Designing a minibinder against bacterial translation initiation factor IF-3

Target sequence: MVKTLRVNQGIRAREVRVVGEKGEQLGVMPLGQALEMARRHDLDLVEVAPTAVPPVCRLLDYGKYRYEQAKKERELRKSQKVSLLREVRLRPKIDSHDFESKTRLVKKLLDEGDKVKVTVRFRGREITHPELGWRLLQRMTESLQGVAAIARQPVMEGRSMTVILSPGAAPKAKASEEIKEVKSAQDKNT

Starting binder: SEEERERRYIARHYAEWLREAVRRGDREEVEEVYEELNQFADIYPEAYKLYRRALRALQRLQQ

Backbone model:
Amino acid sequence: MVKTLRVNQGIRAREVRVVGEKGEQLGVMPLGQALEMARRHDLDLVEVAPTAVPPVCRLLDYGKYRYEQAKKERELRKSQKVSLLREVRLRPKIDSHDFESKTRLVKKLLDEGDKVKVTVRFRGREITHPELGWRLLQRMTESLQGVAAIARQPVMEGRSMTVILSPGAAPKAKASEEIKEVKSAQDKNT
Amino acid sequence: SEEERERRYIARHYAEWLREAVRRGDREEVEEVYEELNQFADIYPEAYKLYRRALRALQRLQQ
Repeated sequence: MVKTLRVNQGIRAREVRVVGEKGEQLGVMPLGQALEMARRHDLDLVEVAPTAVPPVCRLLDYGKYRYEQAKKERELRKSQKVSLLREVRLRPKIDSHDFESKTRLVKKLLDEGDKVKVTVRFRGREITHPELGWRLLQRMTESLQGVAAIARQPVMEGRSMTVILSPGAAPKAKASEEIKEVKSAQDKNT
Repeated sequence: SEEERERRYIARHYAEWLREAVRRGDREEVEEVYEELNQFADIYPEAYKLYRRALRALQRLQQ
């Protein structure tokens, strides 16, 4: 699980101790100065020790930090065989190229063993045309036949139309599963 | 590579979505797009940088 840290405008302290990307001590300074320093270096100011006095903030690329943490969690999740419920959102008037991109994303998540909640979110007057949402979800589920099973049929909930998809079959990419099949055939002979 | 191609498709879609949300002046939509991207941190490391740039652009348009 990745902990949510206060970043940039989410930091509330008046003064912070700033540590550079490589760990260098940059001193105690007002929050505004620290934020400008981060901006100049195209980095983020991240509150890594909120309980310190003053709080300690580090200059780093927060997106890269999140990527590395999420990658570690994914590897741990795979070893424990935990599946997630991911969410992919569509606009009612999504163009065909973006729709294909979203469909590929959904397929990738299902192939990794996760369930996917696909949501068409209506805003403003779009809510008067729910048939657009139904068509998008039908089209996506049709293109994912053989890969996905419908765990929950499309429903309108407030301003959103959602379907839940689950993997249609267990992944067979692991070599250990091939070994298990050979062993099962041997057991039959005994 | 297939993984790189899939990442490009994802990045292009979200970058366009953020750009359109900024054009509409819709800070709430920018935050919604980022919330979705954040759950894909293991695929899309540029998510926070795009969000940060979108917020800056939105602030300039609303002046």

All structures and outcomes here are computer predictions, with no experimental confirmation.

How does Glu29→Arg/Glu36→Lys affect the binder's recognition of the target?

Result: Predicted recognition suffers greatly, and the variant has no reliable placement. In the starting design, our first baseline, these second-helix glutamates form salt bridges with target Arg123 and Lys102, respectively. Reversing their charges probably turns attraction into repulsion.

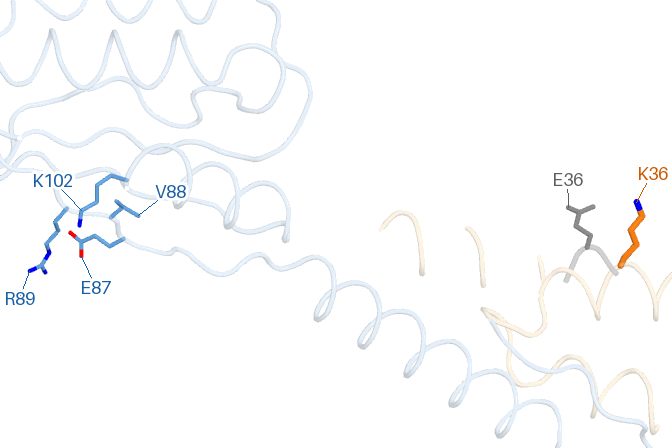
Glu36→Lys near target Arg89 and Lys102, with the old side chain gray, the new one orange and target residues blue. Throughout, dashed lines are the polar contacts of just the one model drawn; the text counts only contacts that most of the models share.

Would Ile10→Ala/Arg12→Phe hurt how the binder sticks?

Result: Yes, it is predicted to hurt badly, leaving the binding position uncertain. In the first helix, Ile10 only grazes target Leu105 and Arg12 has no steady partner, so the contacts do not explain the loss.

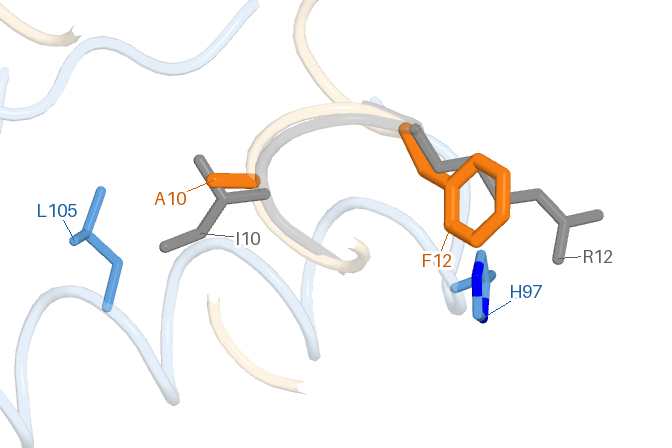
Ile10→Ala/Arg12→Phe laid onto the baseline pose, with target His97 and Leu105.

Does His13→Phe/Arg53→Glu make a better or a worse binder?

Result: A worse one in the prediction, with no dependable pose. Binder His13 hydrogen-bonds to target Asp98, which a phenylalanine side chain cannot do. Binder Arg53 only brushes target Asp42, though a glutamate there might be repelled.

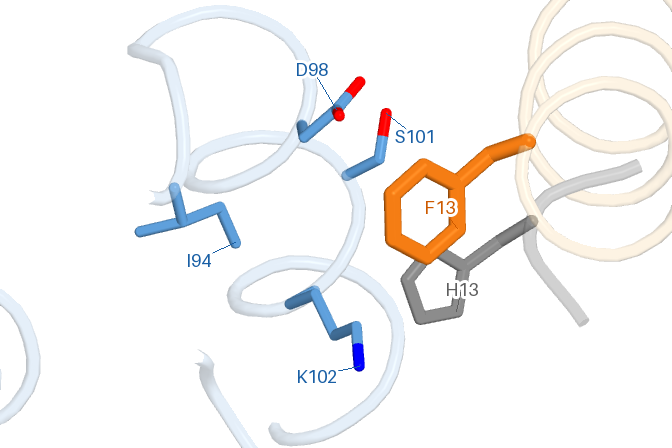
His13→Phe near target Asp98, Ser101 and Lys102.

Which way does affinity move with Tyr14→Arg/Tyr48→Leu?

Result: Predicted affinity falls, and the pose is uncertain. Binder Tyr14 lies at the edge of target Lys102 and Leu105, where added positive charge may be unwelcome. Third-helix Tyr48 rests against target Val7, Asp44 and Tyr62 and hydrogen-bonds to Asn8, a bond leucine cannot keep. Either mutation could be responsible.

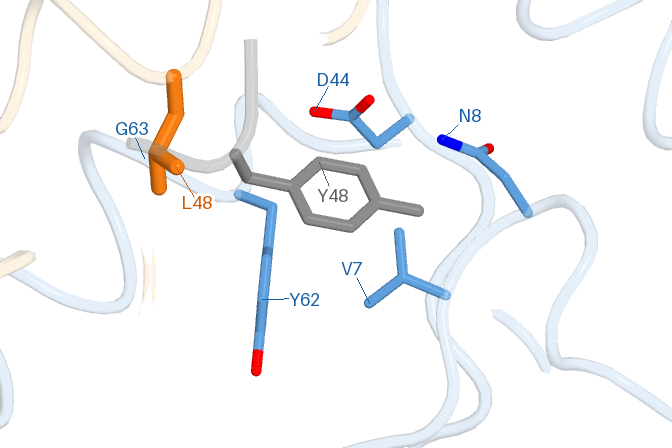
Tyr48→Leu near target Val7, Asn8, Asp44 and Tyr62.

Does Ala41→Ile/Tyr48→Gln make this a better binder?

Result: Yes, a much better one by prediction, and it becomes the baseline. Binder Ala41 touches target Arg66, while the larger isoleucine also reaches Tyr67. Gln48 gives up the tyrosine's partners and settles against target Gly63, Lys64 and Tyr67. Together they may fit this target helix more snugly, and the contacts of Tyr48 evidently are dispensable.

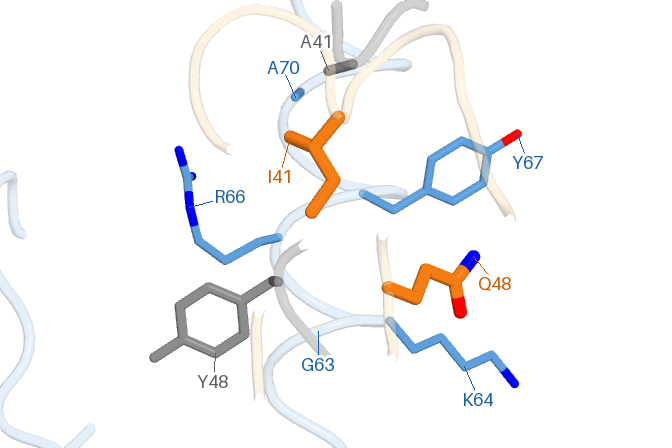
Ala41→Ile/Tyr48→Gln by target Gly63, Lys64, Arg66 and Tyr67, with the old binder laid onto the new pose.

Is binding preserved, improved or reduced following Gln39→Glu/Phe40→Leu?

Result: Predicted binding is sharply reduced, and the binder shifts. Its Gln39 hydrogen-bonds with the target strand at Arg86 and Glu87, and its Phe40 lies on target Leu105. Afterward, Glu39 meets target Thr4 and Arg66, while Leu40 makes only glancing contacts. Losing the aromatic ring may remove an anchor.

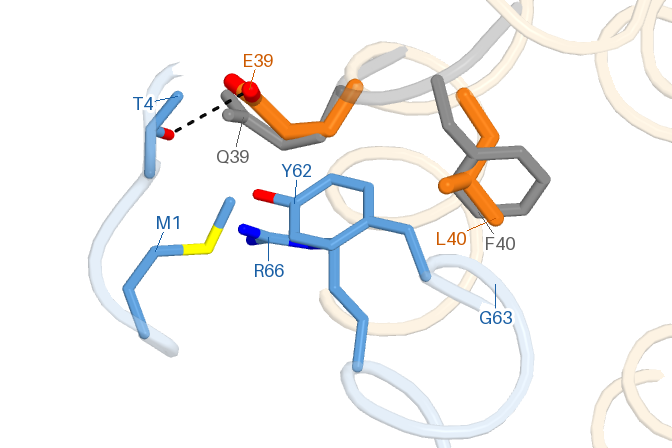
Gln39→Glu/Phe40→Leu by target Thr4, Tyr62 and Arg66, with the old binder laid onto the new pose.

What does His13→Arg/Trp17→Arg/Arg24→Glu/Gln39→Glu do to recognition?

Result: Predicted recognition improves, making this the baseline. Arg13 replaces the histidine's hydrogen bond with salt bridges to target Asp95 and Asp98. Glu39 keeps the strand hydrogen bonds and adds a salt bridge to target Arg86. These pairings plausibly outweigh placing Arg17 near the positive target residues Arg91 and Lys102. Binder position 24 has no steady contact either way. Glu39's presence here suggests that Leu40 was the earlier problem.

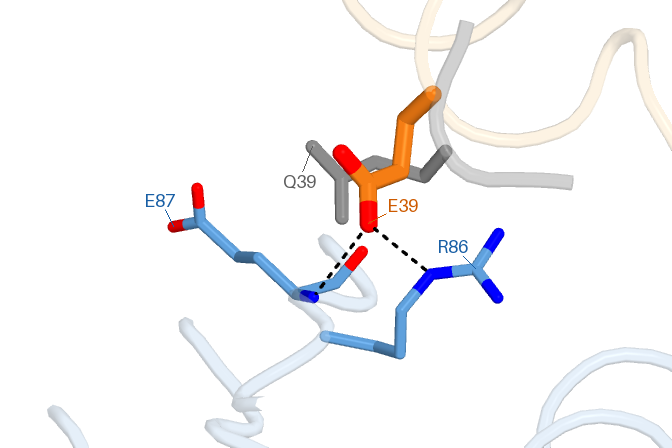
Gln39→Glu beside target Arg86 and Glu87.

Would Ile43→Asn/Tyr51→Trp weaken the binder's hold?

Result: Yes, a large loss is predicted. Loop residue Ile43 leans on target Arg74 and Lys108, whose long side chains offer nonpolar surface, whereas asparagine scarcely reaches Lys108. Trp51 trades the tyrosine's packing on target Tyr62 for Tyr67 and loses its hydrogen bond to Arg66. Binder Glu39 also loses its bonds to the strand, suggesting a wider disturbance.

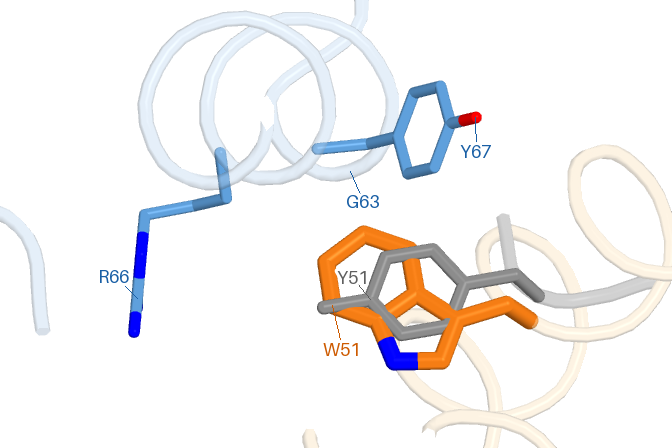
Tyr51→Trp by target Arg66 and Tyr67, with the old binder laid onto the new pose.

Is the binder better or worse with Tyr14→Phe/Leu55→Lys?

Result: Worse, according to the model. Removing the hydroxyl of binder Tyr14 costs a hydrogen bond to target Lys102. Binder Leu55 nestles against target Val7 and Tyr62, but lysine only skims Val7, probably because charge suits this nonpolar patch poorly.

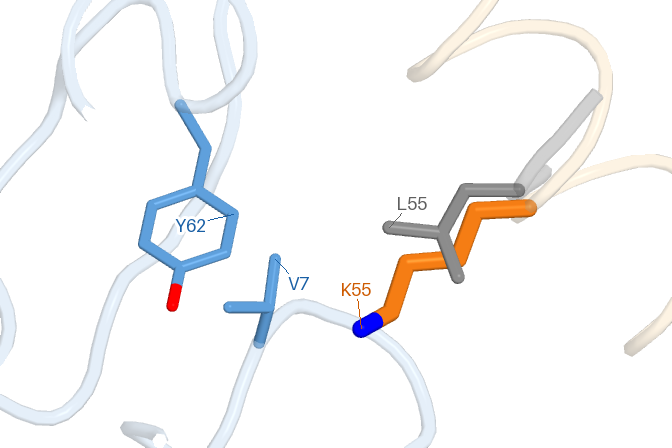
Leu55→Lys near target Val7 and Tyr62.

In which direction does Arg13→Lys/Glu28→Tyr/Glu35→Asp/Phe40→Ser move affinity?

Result: Downward, in the prediction. Lys13 and Asp35 keep their charges but lose their salt bridges, to target Asp95/Asp98 and Arg89 respectively, perhaps for lack of reach. Tyr28 still touches target Arg123 but cannot pair by charge with it, Arg121 or Arg159. Ser40 abandons the phenylalanine's packing on target Val88, Leu105 and Leu109. Any of these could contribute.

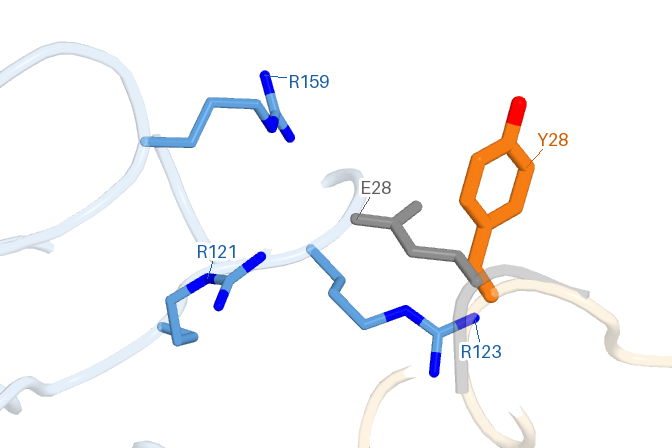
Glu28→Tyr near target Arg121, Arg123 and Arg159.

Does Glu32→Arg/Phe40→Leu improve the binder?

Result: No, it is predicted to be far worse, with no trustworthy pose. Arginine replaces the binder's salt-bridge partner for target Arg121 with a like charge, and leucine again removes the ring from the hydrophobic patch around target Leu105. Both are plausible causes.

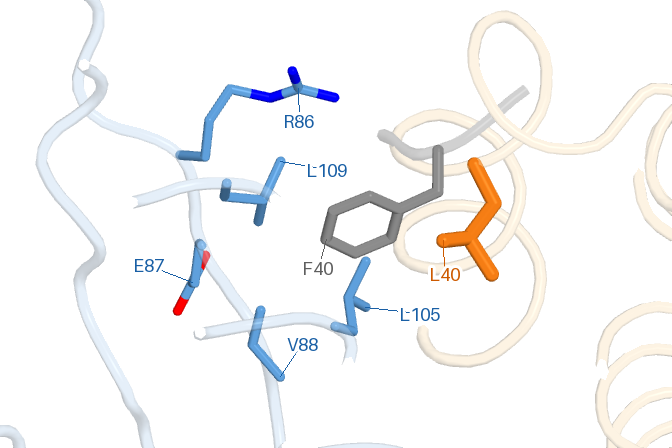
Phe40→Leu laid onto the baseline pose, with target Val88, Leu105 and Leu109.

Is binding kept, strengthened or weakened by Arg17→Val/Glu28→Asp/Asp42→Pro/Tyr51→Phe?

Result: Predicted binding is greatly weakened, and the binder's placement is unresolved. Proline cannot keep binder Asp42's salt bridges to target Arg74 and Arg86, and may distort the loop. Phe51 lacks the hydroxyl for bonding to target Arg66, and Asp28 shortens the reach toward the target's arginines. Any benefit from removing Arg17's charge is hidden.

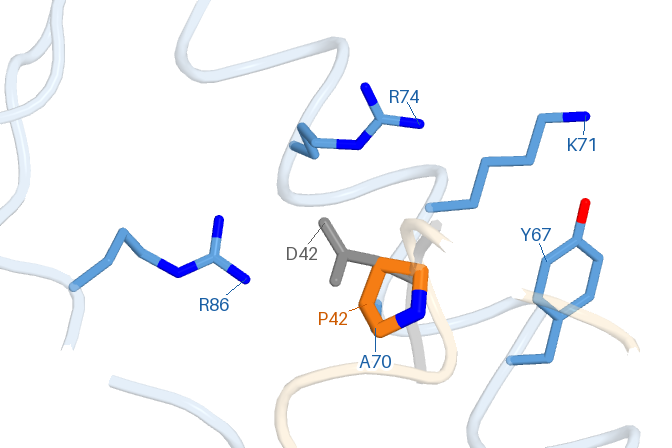
Asp42→Pro laid onto the baseline pose, with target Ala70, Arg74 and Arg86.

How is recognition affected by Glu32→Tyr/Glu35→Asn/Glu39→Asn/Gln48→Arg?

Result: Predicted recognition suffers. The binder's second helix loses its salt bridges from these glutamates to target Arg121, Arg89 and Arg86. Tyr32 gains hydrogen bonds to target Lys102 and the Arg89 backbone, apparently too little compensation. Arg48 stays against target Gly63 and Tyr67 but leaves Lys64.

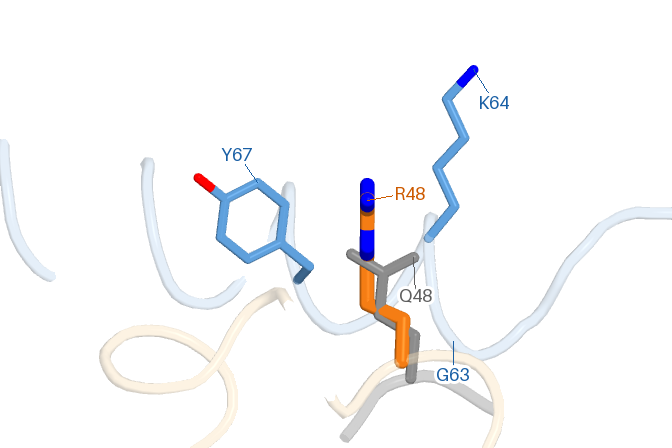
Gln48→Arg near target Gly63, Lys64 and Tyr67.

Would Glu39→Arg/Phe40→Trp hurt the binder's grip?

Result: Yes, it is expected to hurt greatly. Arg39 swaps a salt bridge with target Arg86 for one with Glu87, but approaches the positive Arg89. Trp40 still meets target Val88 and Leu105 and hydrogen-bonds to the Glu87 backbone, yet loses Leu109. Repulsion or a poorly fitting ring may outweigh the new bonds.

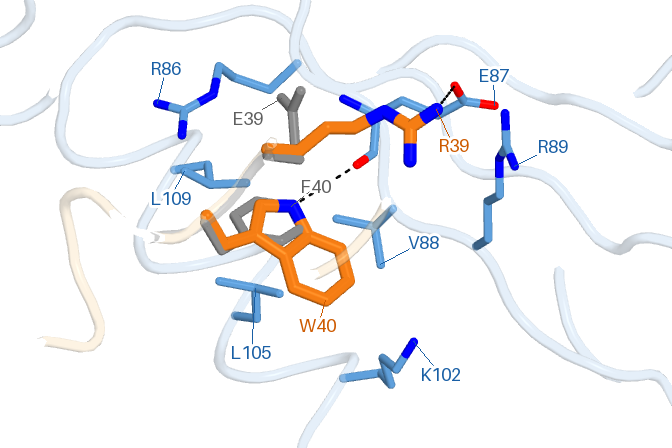
Glu39→Arg/Phe40→Trp among target Arg86, Glu87, Val88, Arg89 and Leu105.

Does Tyr44→Ile/Arg52→Lys leave the binder better or worse?

Result: Better, by prediction, and this becomes the baseline. In the binder's loop, Tyr44 only grazes target Leu105, and isoleucine has no steady contact. Lys52 retains the arginine's salt bridges to target Asp44 and Asp61 but loses its bonds to target Asp42. These contacts do not readily explain the gain.

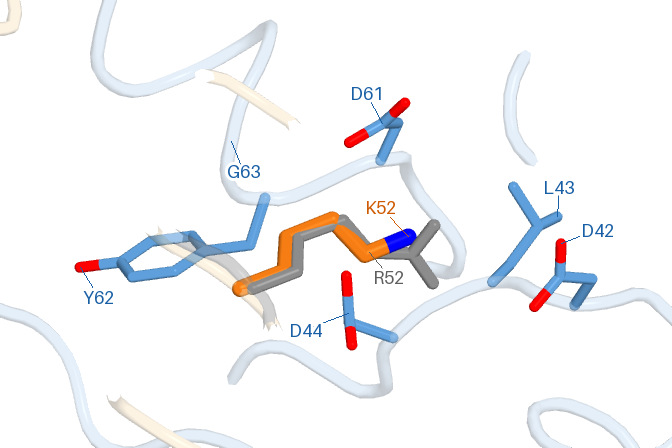
Arg52→Lys near target Asp42, Asp44 and Asp61.

Where does affinity go with Phe40→Leu/Asp42→Leu?

Result: Predicted affinity drops steeply. Leu40 loses target Val88 and keeps only slight contact with Leu105. Leu42 rests on target Arg66 and Ala70 but forfeits the aspartate's salt bridges to Arg74 and Arg86. Neighboring binder Glu39 also loses its backbone bond to Arg86, so the whole segment seems to loosen.

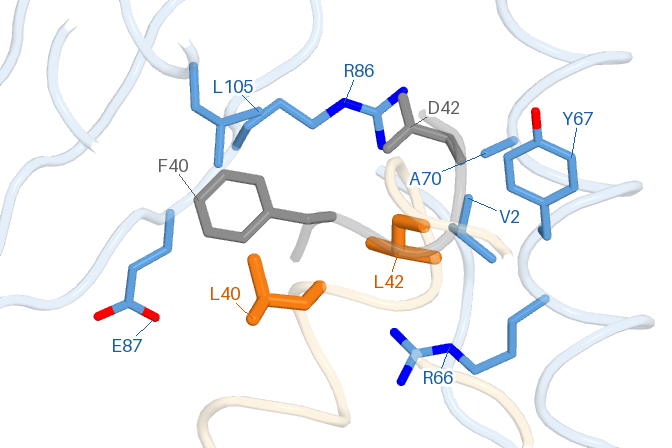
Phe40→Leu/Asp42→Leu near target Arg66, Ala70, Arg86 and Leu105.

Does Arg17→Glu/Glu29→Gln/Glu36→Tyr/Gln59→Leu make a better binder?

Result: No, a far worse one in the model, without a settled pose. Glu17 might suit the nearby positive charges, but Gln29 cannot form salt bridges with target Arg91 and Arg123, nor Tyr36 with Lys102. Leu59 cannot reproduce the glutamine's hydrogen bond to the backbone of target Val7. Those losses probably dominate.

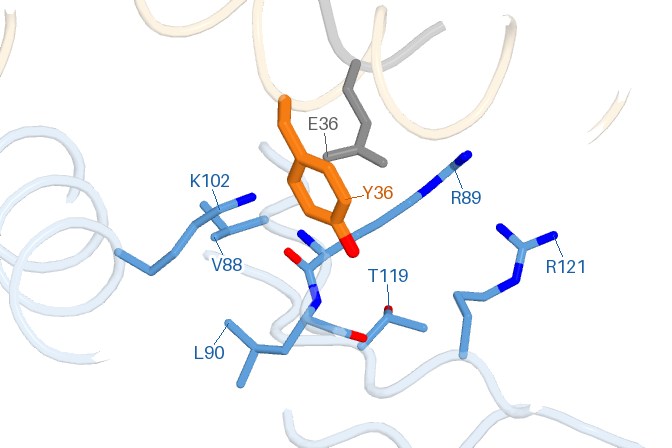
Glu36→Tyr laid onto the baseline pose, with target Arg89, Lys102 and Arg121.

The best design carries His13→Arg/Trp17→Arg/Arg24→Glu/Gln39→Glu/Ala41→Ile/Tyr44→Ile/Tyr48→Gln/Arg52→Lys. It is predicted to bind far better than the starting design, with a confidently modelled interface.

Final sequence: SEEERERRYIARRYAERLREAVREGDREEVEEVYEELNEFIDIIPEAQKLYKRALRALQRLQQ

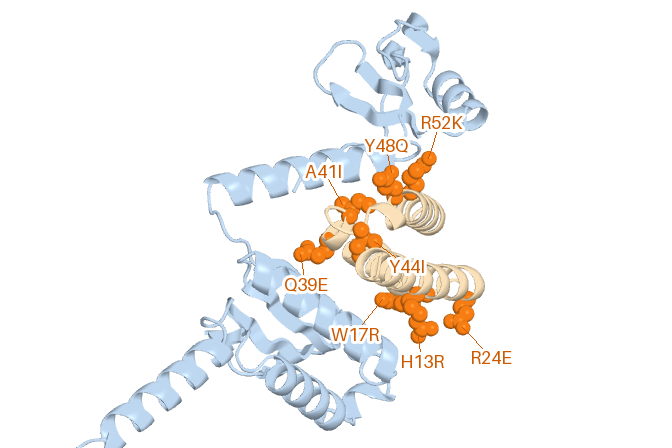
The final complex, with the target pale blue, the binder pale orange and side chains that differ from the start as orange spheres.

Because the mutations came in groups, individual preferences are inferences. The predictions favor an acidic binder face, with glutamates at 28, 29, 32, 35, 36 and 39 and aspartate at 42, opposite target Arg74, Arg86, Arg89, Arg91, Lys102, Arg121 and Arg123. Positive charge suits the target's acidic patches: binder Arg13 for Asp95 and Asp98, and binder Lys52 for Asp44 and Asp61.

For packing, they favor binder Phe40 against target Val88 and Leu105, Ile41 and Gln48 along the target helix bearing Tyr67, Ile43 against target Arg74 and Lys108, and Leu55 against target Val7 and Tyr62. Binder Tyr14 and Tyr51 supply hydroxyls for target Lys102 and Arg66. The predictions argue against neutralizing or reversing the acidic face, shortening salt-bridging side chains, putting charge at binder position 55, and replacing Phe40, since every variant with leucine, serine or tryptophan there fares worse.